How does a small protein grip a surface where bulky tryptophans and aliphatic side chains lie among histidines and arginines? Greasy groups favor burial, while polar ones need partners to replace the water they lose. That is the problem posed by this site, mostly strands and loops, on the nickel-type superoxide dismutase maturation protease from Actinomycetes.

Our target has this sequence: MAQPGAASLPPDSGPPESGTAAERSLGRSRWVHILVSGPSMVPTLRHGDHILVRRTRRIRAGDVVVGAFPARPELLVVKRAVRRAGSGWWLASDNEAVADDSRRYGPAEVYGRAVARCWPLRRVGILSRRDLAGTE

We start from this 72-residue minibinder: DEEDEELVRALVRKIRKVLRDDPEFFARLKFVSSDVKGEGDRLIRTMRFRDDDGRTHEVEVEASADDDFDDY

Folding the sequences together gives this model.
Amino acid sequence: MAQPGAASLPPDSGPPESGTAAERSLGRSRWVHILVSGPSMVPTLRHGDHILVRRTRRIRAGDVVVGAFPARPELLVVKRAVRRAGSGWWLASDNEAVADDSRRYGPAEVYGRAVARCWPLRRVGILSRRDLAGTE
Amino acid sequence: DEEDEELVRALVRKIRKVLRDDPEFFARLKFVSSDVKGEGDRLIRTMRFRDDDGRTHEVEVEASADDDFDDY
């Protein structure tokens, strides 16, 4: 998608969508509700958890985040941000048995921070930033 | 950022309170859908449930950053 400049491409009648298919699936709202699938963030998140995501570029190491790996640009993932890596983030599954994270795919783009579990009742709670300082 | 964190905490506390204030009511319902939106400095979550008769129940929870102080 060409960046809007008056002379480069005809503009759409509305603002152009940008980003990968995974990023577009979040929509344009600051707050997004997402259903968690799969075991990669066990025990922090479990299949069937509903989570609240804040769309933001303000990510810190230890945040639970949503993003996508460039090798799979249509797949939205939820992982823990470990460190910046190139223009993206090195992400890790909280479930040590699942290695479908940056160990396999390299750095990812990050679109937002998962901030809370919102359903079911027994799972409702805050998703806190993990302190990674001691893991040199 | 601090305002966002307080807003999220307030919302979570209110969601938990609503669900715990009438657990038998919610135990009979099937969760259908949820959405969330921000309006100014408020966060509003709407949860939709369906009962055994096929009726839909909608529960709205609204939080602001200052609600923590009032909601001891």

Every structure and binding effect we discuss is computed, and none is measured. Each candidate is made from, and compared with, the template, meaning the best design so far. Residues belong to the binder unless marked as the target's.

Q: In the first helix, D4 touches target W31 and forms a salt bridge with target R54, while R9 rests against target I126. Evaluate D4→K with R9→M: better binder, worse binder, or equivalent?

A: A far worse binder, by prediction. The candidate cannot be placed reliably, so its contacts are unknown. Putting lysine opposite arginine plausibly turns attraction into repulsion, though either replacement could contribute.

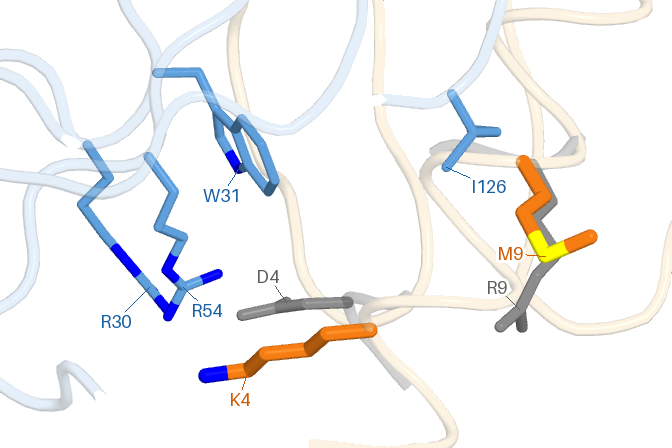
D4→K and R9→M near target R30, W31, R54 and I126, with old side chains gray, new ones orange and target residues blue. Each close-up shows one of several predicted models, with close polar atoms joined by dashes; only those that persist from model to model count as bonds in the text.

Q: F31, in the first strand, lies against target H50 and W119. True or false: F31→H strengthens binding.

A: False; predicted binding is essentially unchanged, and we keep the template. Histidine reaches the same partners, suggesting that another flat ring can serve here.

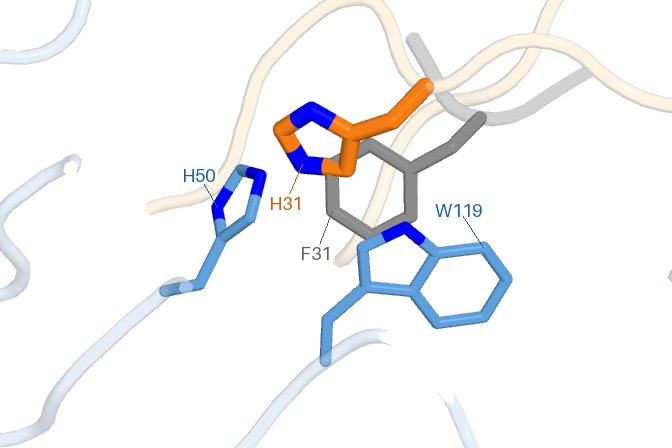
F31→H beside target H50 and W119.

Q: Terminal D1 grazes target R113, while R45, in the second strand, contacts target C118 and hydrogen-bonds to its backbone. Is binding enhanced by D1→S with R45→M?

A: Yes, enhanced in the model, and this becomes the template. S1 has no lasting partner. M45 meets target C118 without the hydrogen bond, while S34 loosens from target H33 and V36 from target V32. These contacts do not explain the gain; perhaps methionine is cheaper to bury than arginine, but neither replacement is tested alone.

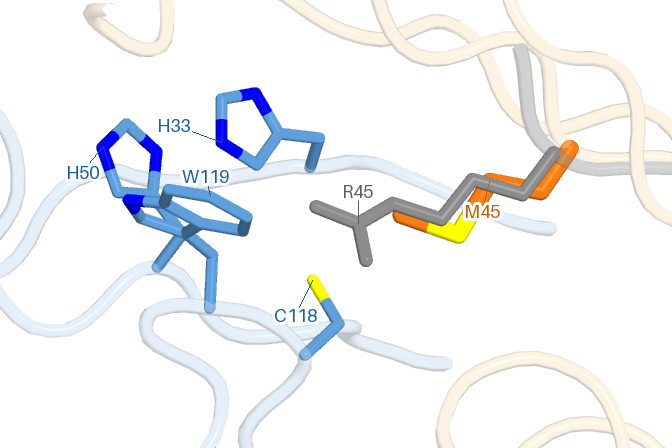
R45→M among target H33, H50, C118 and W119.

Q: R9 touches target I126, and L43, in the second strand, touches target W31. Determine whether binding rises after R9→Q with L43→M.

A: No, computed binding stays flat, and the template stands. Both contacts survive, and M43 also reaches target L52. Position 9 apparently does not need its charge.

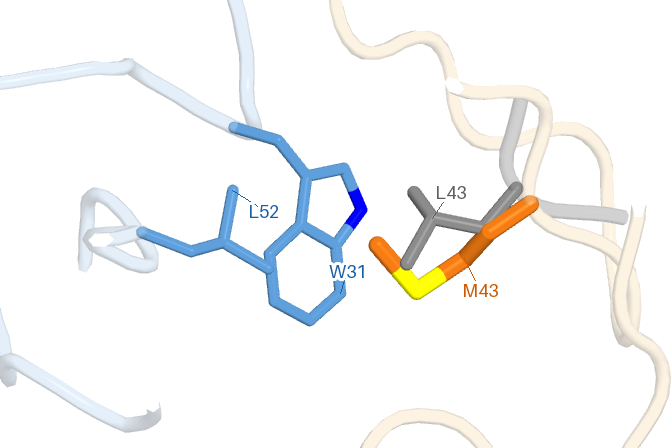
L43→M beside target W31 and L52.

Q: S34, in the first strand, only brushes target H33. Evaluate S34→L: better binder, worse binder, or equivalent?

A: A far better predicted binder, and our new template. L34 lies against target H33 and makes a backbone hydrogen bond to it. I15 gains target C118 and V36 gains target V32 and H33, although R9 leaves target I126. Leucine probably supplies nonpolar bulk that settles the strand against the target.

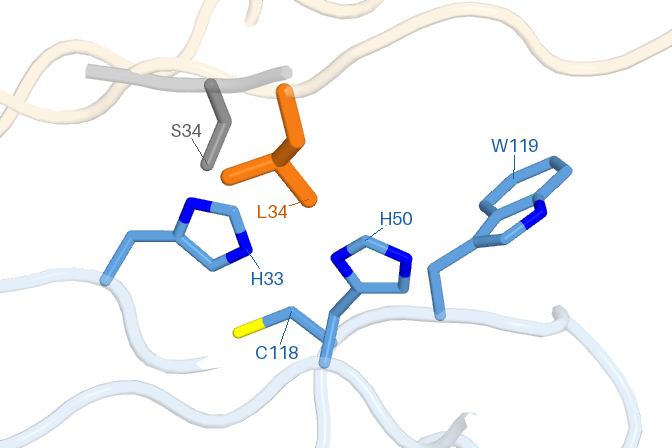
S34→L among target H33, H50, C118 and W119.

Q: The ring of F31 still meets target H50 and W119. True or false: F31→P strengthens binding.

A: False; modelled binding gets much weaker, so F31 stays. Proline keeps target W119 but loses target H50, and among other rearrangements L34 loses its backbone hydrogen bond. With neither a flat ring nor a backbone NH, proline likely covers less surface and distorts the strand.

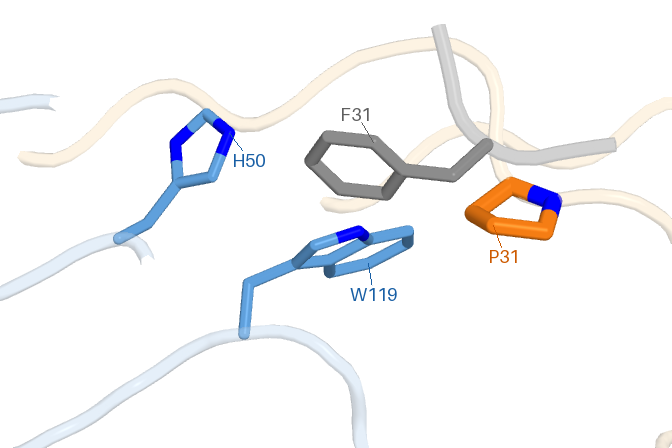
F31→P beside target H50 and W119.

Q: R16, in the first helix, touches target V124 and hydrogen-bonds to its backbone, while L34 holds target H33. Is binding enhanced by R16→K with L34→S?

A: No, it is predicted to be greatly diminished, and we keep the template. K16 retains the contact without the hydrogen bond. S34 hydrogen-bonds to target H33 but no longer nestles against it, and V36 loses target V32 and H33. Undoing the helpful leucine probably explains much of this, and lysine may add to it.

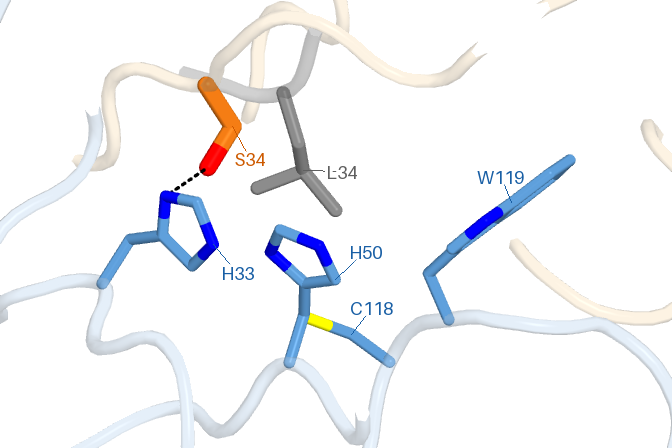
L34→S among target H33, H50, C118 and W119.

Q: L19, in the first helix, touches target L121, and V36, in the first strand, touches target W31, V32, H33 and L52. Determine whether binding rises after L19→G with V36→I.

A: Yes, predicted binding rises, and both replacements enter the template. G19 hardly reaches target L121, while I36 meets target H33, L52 and C118, the last of which M45 gives up. F26 and L34 gain target W119, and L34 also gains target H50. Trimming one side chain and enlarging another may improve the overall fit, but we cannot divide the credit.

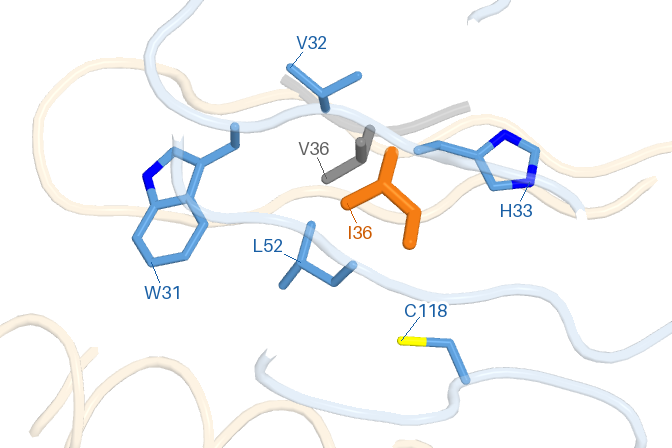
V36→I among target W31, V32, H33, L52 and C118.

Q: Neither E58, in the third strand, nor A65, in a loop, keeps contact with the target. Evaluate E58→T with A65→P: better binder, worse binder, or equivalent?

A: Equivalent, as computed, so neither is kept. Both new residues also stay off the interface, which probably explains the indifference.

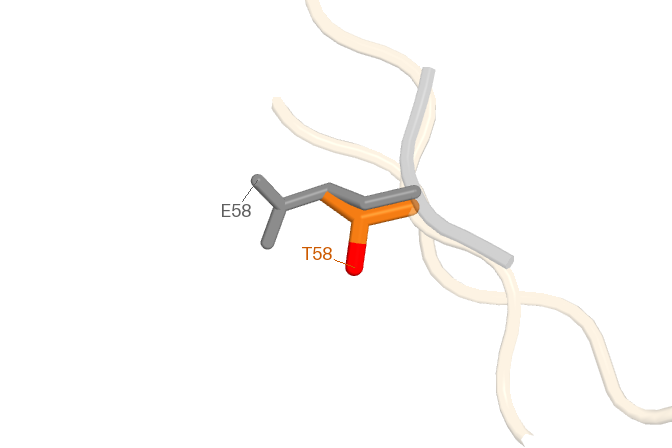
E58→T, with no target residue near enough to draw.

Q: V18, in the first helix, and P23, in the second, have no regular target partners. True or false: V18→T with P23→A strengthens binding.

A: False; expected binding is about the same, and the template stands. Neither replacement finds a partner, and the helices seem to tolerate both.

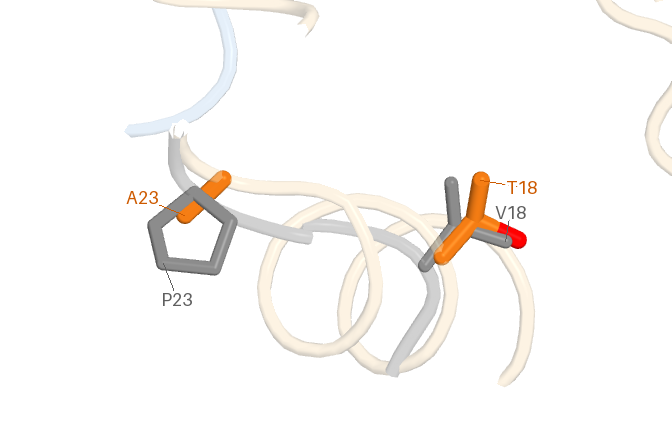
V18→T and P23→A, with no target residue within drawing range.

Q: I15, in the first helix, touches target C118 and V124, and M47, in the second strand, touches target W119. Is binding enhanced by I15→F with M47→H?

A: No, essentially unaltered in the prediction, so neither is adopted. F15 meets target W119, L121 and V124. H47 keeps target W119 and hydrogen-bonds to the backbone of target C118. However, L34 loses target H50 and W119, and I36 loses target H33, so gains and losses may cancel.

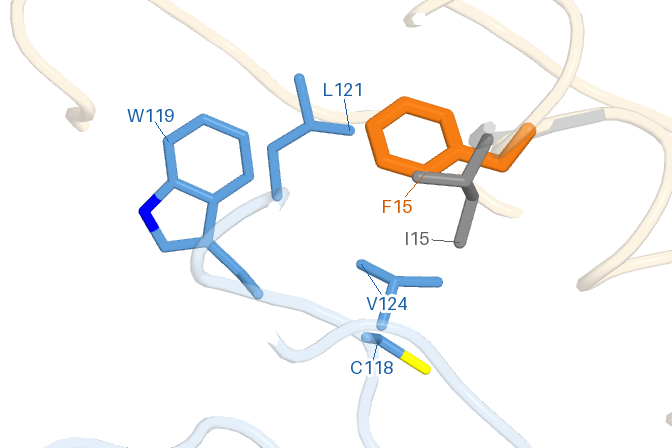
I15→F among target C118, W119, L121 and V124.

Q: D41 sits in a loop without a lasting hold on the target. Determine whether binding rises after D41→N.

A: No, it stays flat in the model, and D41 remains. Asparagine engages nothing on the target either, so this charge seems to matter little.

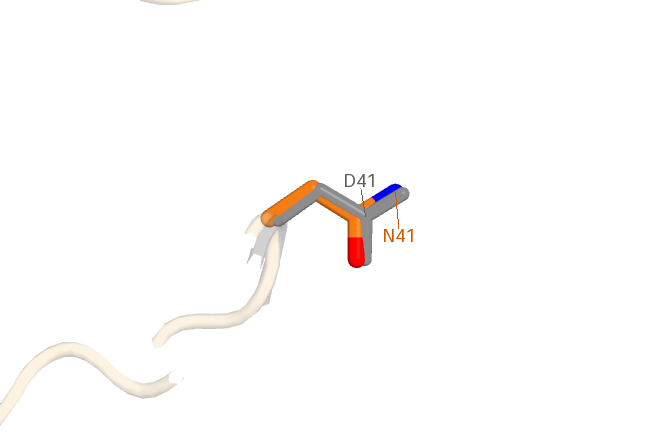
D41→N, with no target residue close enough to show.

Q: S1 lies free of the target, and M45 now only skims target C118. Evaluate S1→L with M45→R: better binder, worse binder, or equivalent?

A: A much worse predicted binder, leaving the template unchanged. L1 remains free, and R45 merely grazes target W31 and L52, without its former hydrogen bond. As neighbors rearrange, L34 trades target H50 and W119 for target C118, and I36 trades target C118 for target W31. A poorly compensated charge is the likelier cause, although the replacements are not separated.

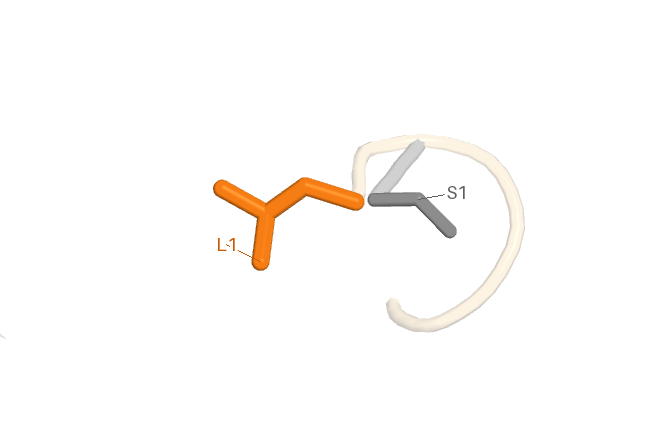
S1→L, with no target residue near enough to appear.

Q: V12, in the first helix, rests on target G125 and I126, and M47 on target W119. True or false: V12→L with M47→W strengthens binding.

A: False; computed binding gets weaker, and we keep neither. L12 adds target A116 and V124, and W47 keeps target W119, but I15 loses target V124. Either larger side chain may crowd an already filled space.

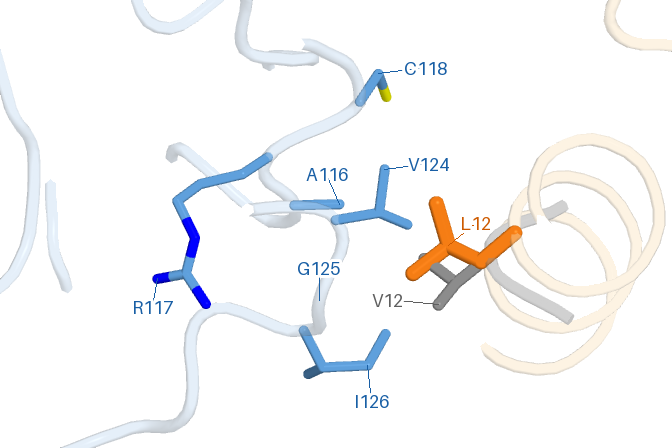
V12→L among target A116, C118, V124, G125 and I126.

Q: E24, in the second helix, has no persistent target partner. Is binding enhanced by E24→D?

A: No, predicted binding is essentially unaltered, and E24 stays. Aspartate keeps the charge and likewise sits off the interface, so the target presumably feels little difference.

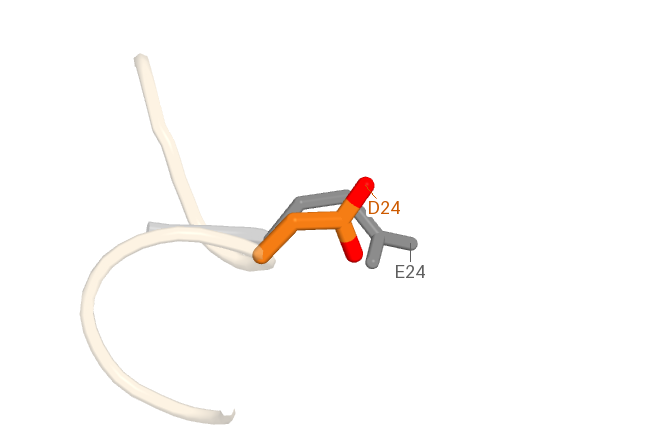
E24→D, with no target residue close enough to draw.

Q: G19 scarcely reaches target L121, while L34 touches target H33, H50 and W119 and makes its backbone hydrogen bond. Determine whether binding rises after G19→L with L34→A.

A: No, it falls in the model, and the template stands. The binder sits differently, with L19 against target W119 and L121. A34 keeps only target H33, without the hydrogen bond. I15 and I36 lose target C118, and M47 loses target W119. Alanine, like serine, is probably too small, though L19 may share the blame.

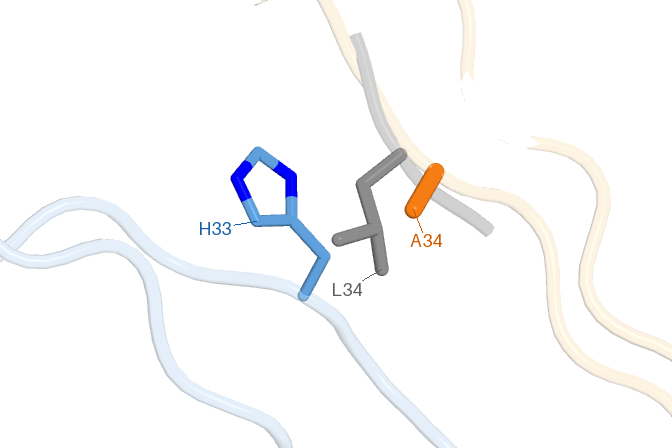
L34→A beside target H33, with the old binder laid onto the new pose.

The best design overall carries D1→S, L19→G, S34→L, V36→I and R45→M. It is predicted to bind far better than the start, through a confidently modelled interface.

Here is its sequence: SEEDEELVRALVRKIRKVGRDDPEFFARLKFVSLDIKGEGDRLIMTMRFRDDDGRTHEVEVEASADDDFDDY

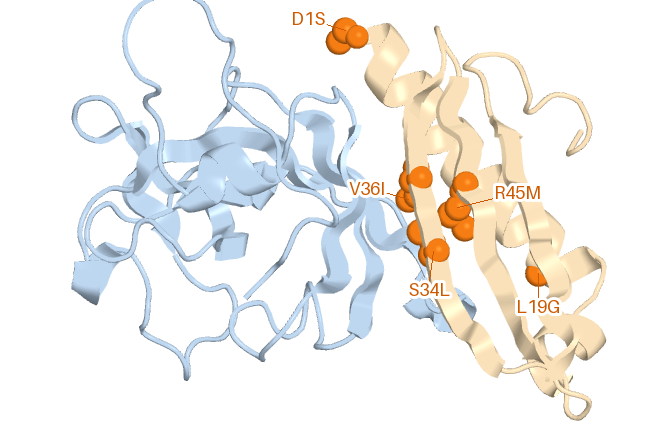
The whole final complex, with the target pale blue, the binder pale orange and side chains that differ from the start as orange spheres.

So what does this target want? The predictions favor a largely nonpolar face with a few well-placed polar groups. The clearest preference is leucine at 34, covering target H33, H50 and W119 alongside a backbone hydrogen bond. Isoleucine at 36, glycine at 19 and methionine at 45 are favored too, though each arrives with another replacement. Position 31 suits a flat ring, phenylalanine or histidine, which joins F26, M47 and F49 around target W119.

In the model, L7, V8 and L43 cover target W31, while V12 and I15 lie along the target loop from V124 to I126. D4 pairs with target R54 and R16 bonds to the backbone of target V124, and both seem worth keeping, although neither is changed alone.

The predictions argue against proline at 31 and small side chains at 34. Less certainly, they disfavor positive charge at 4 or 45 and extra bulk at 12 and 47 together. Candidates that change only residues off the interface bring no predicted gain.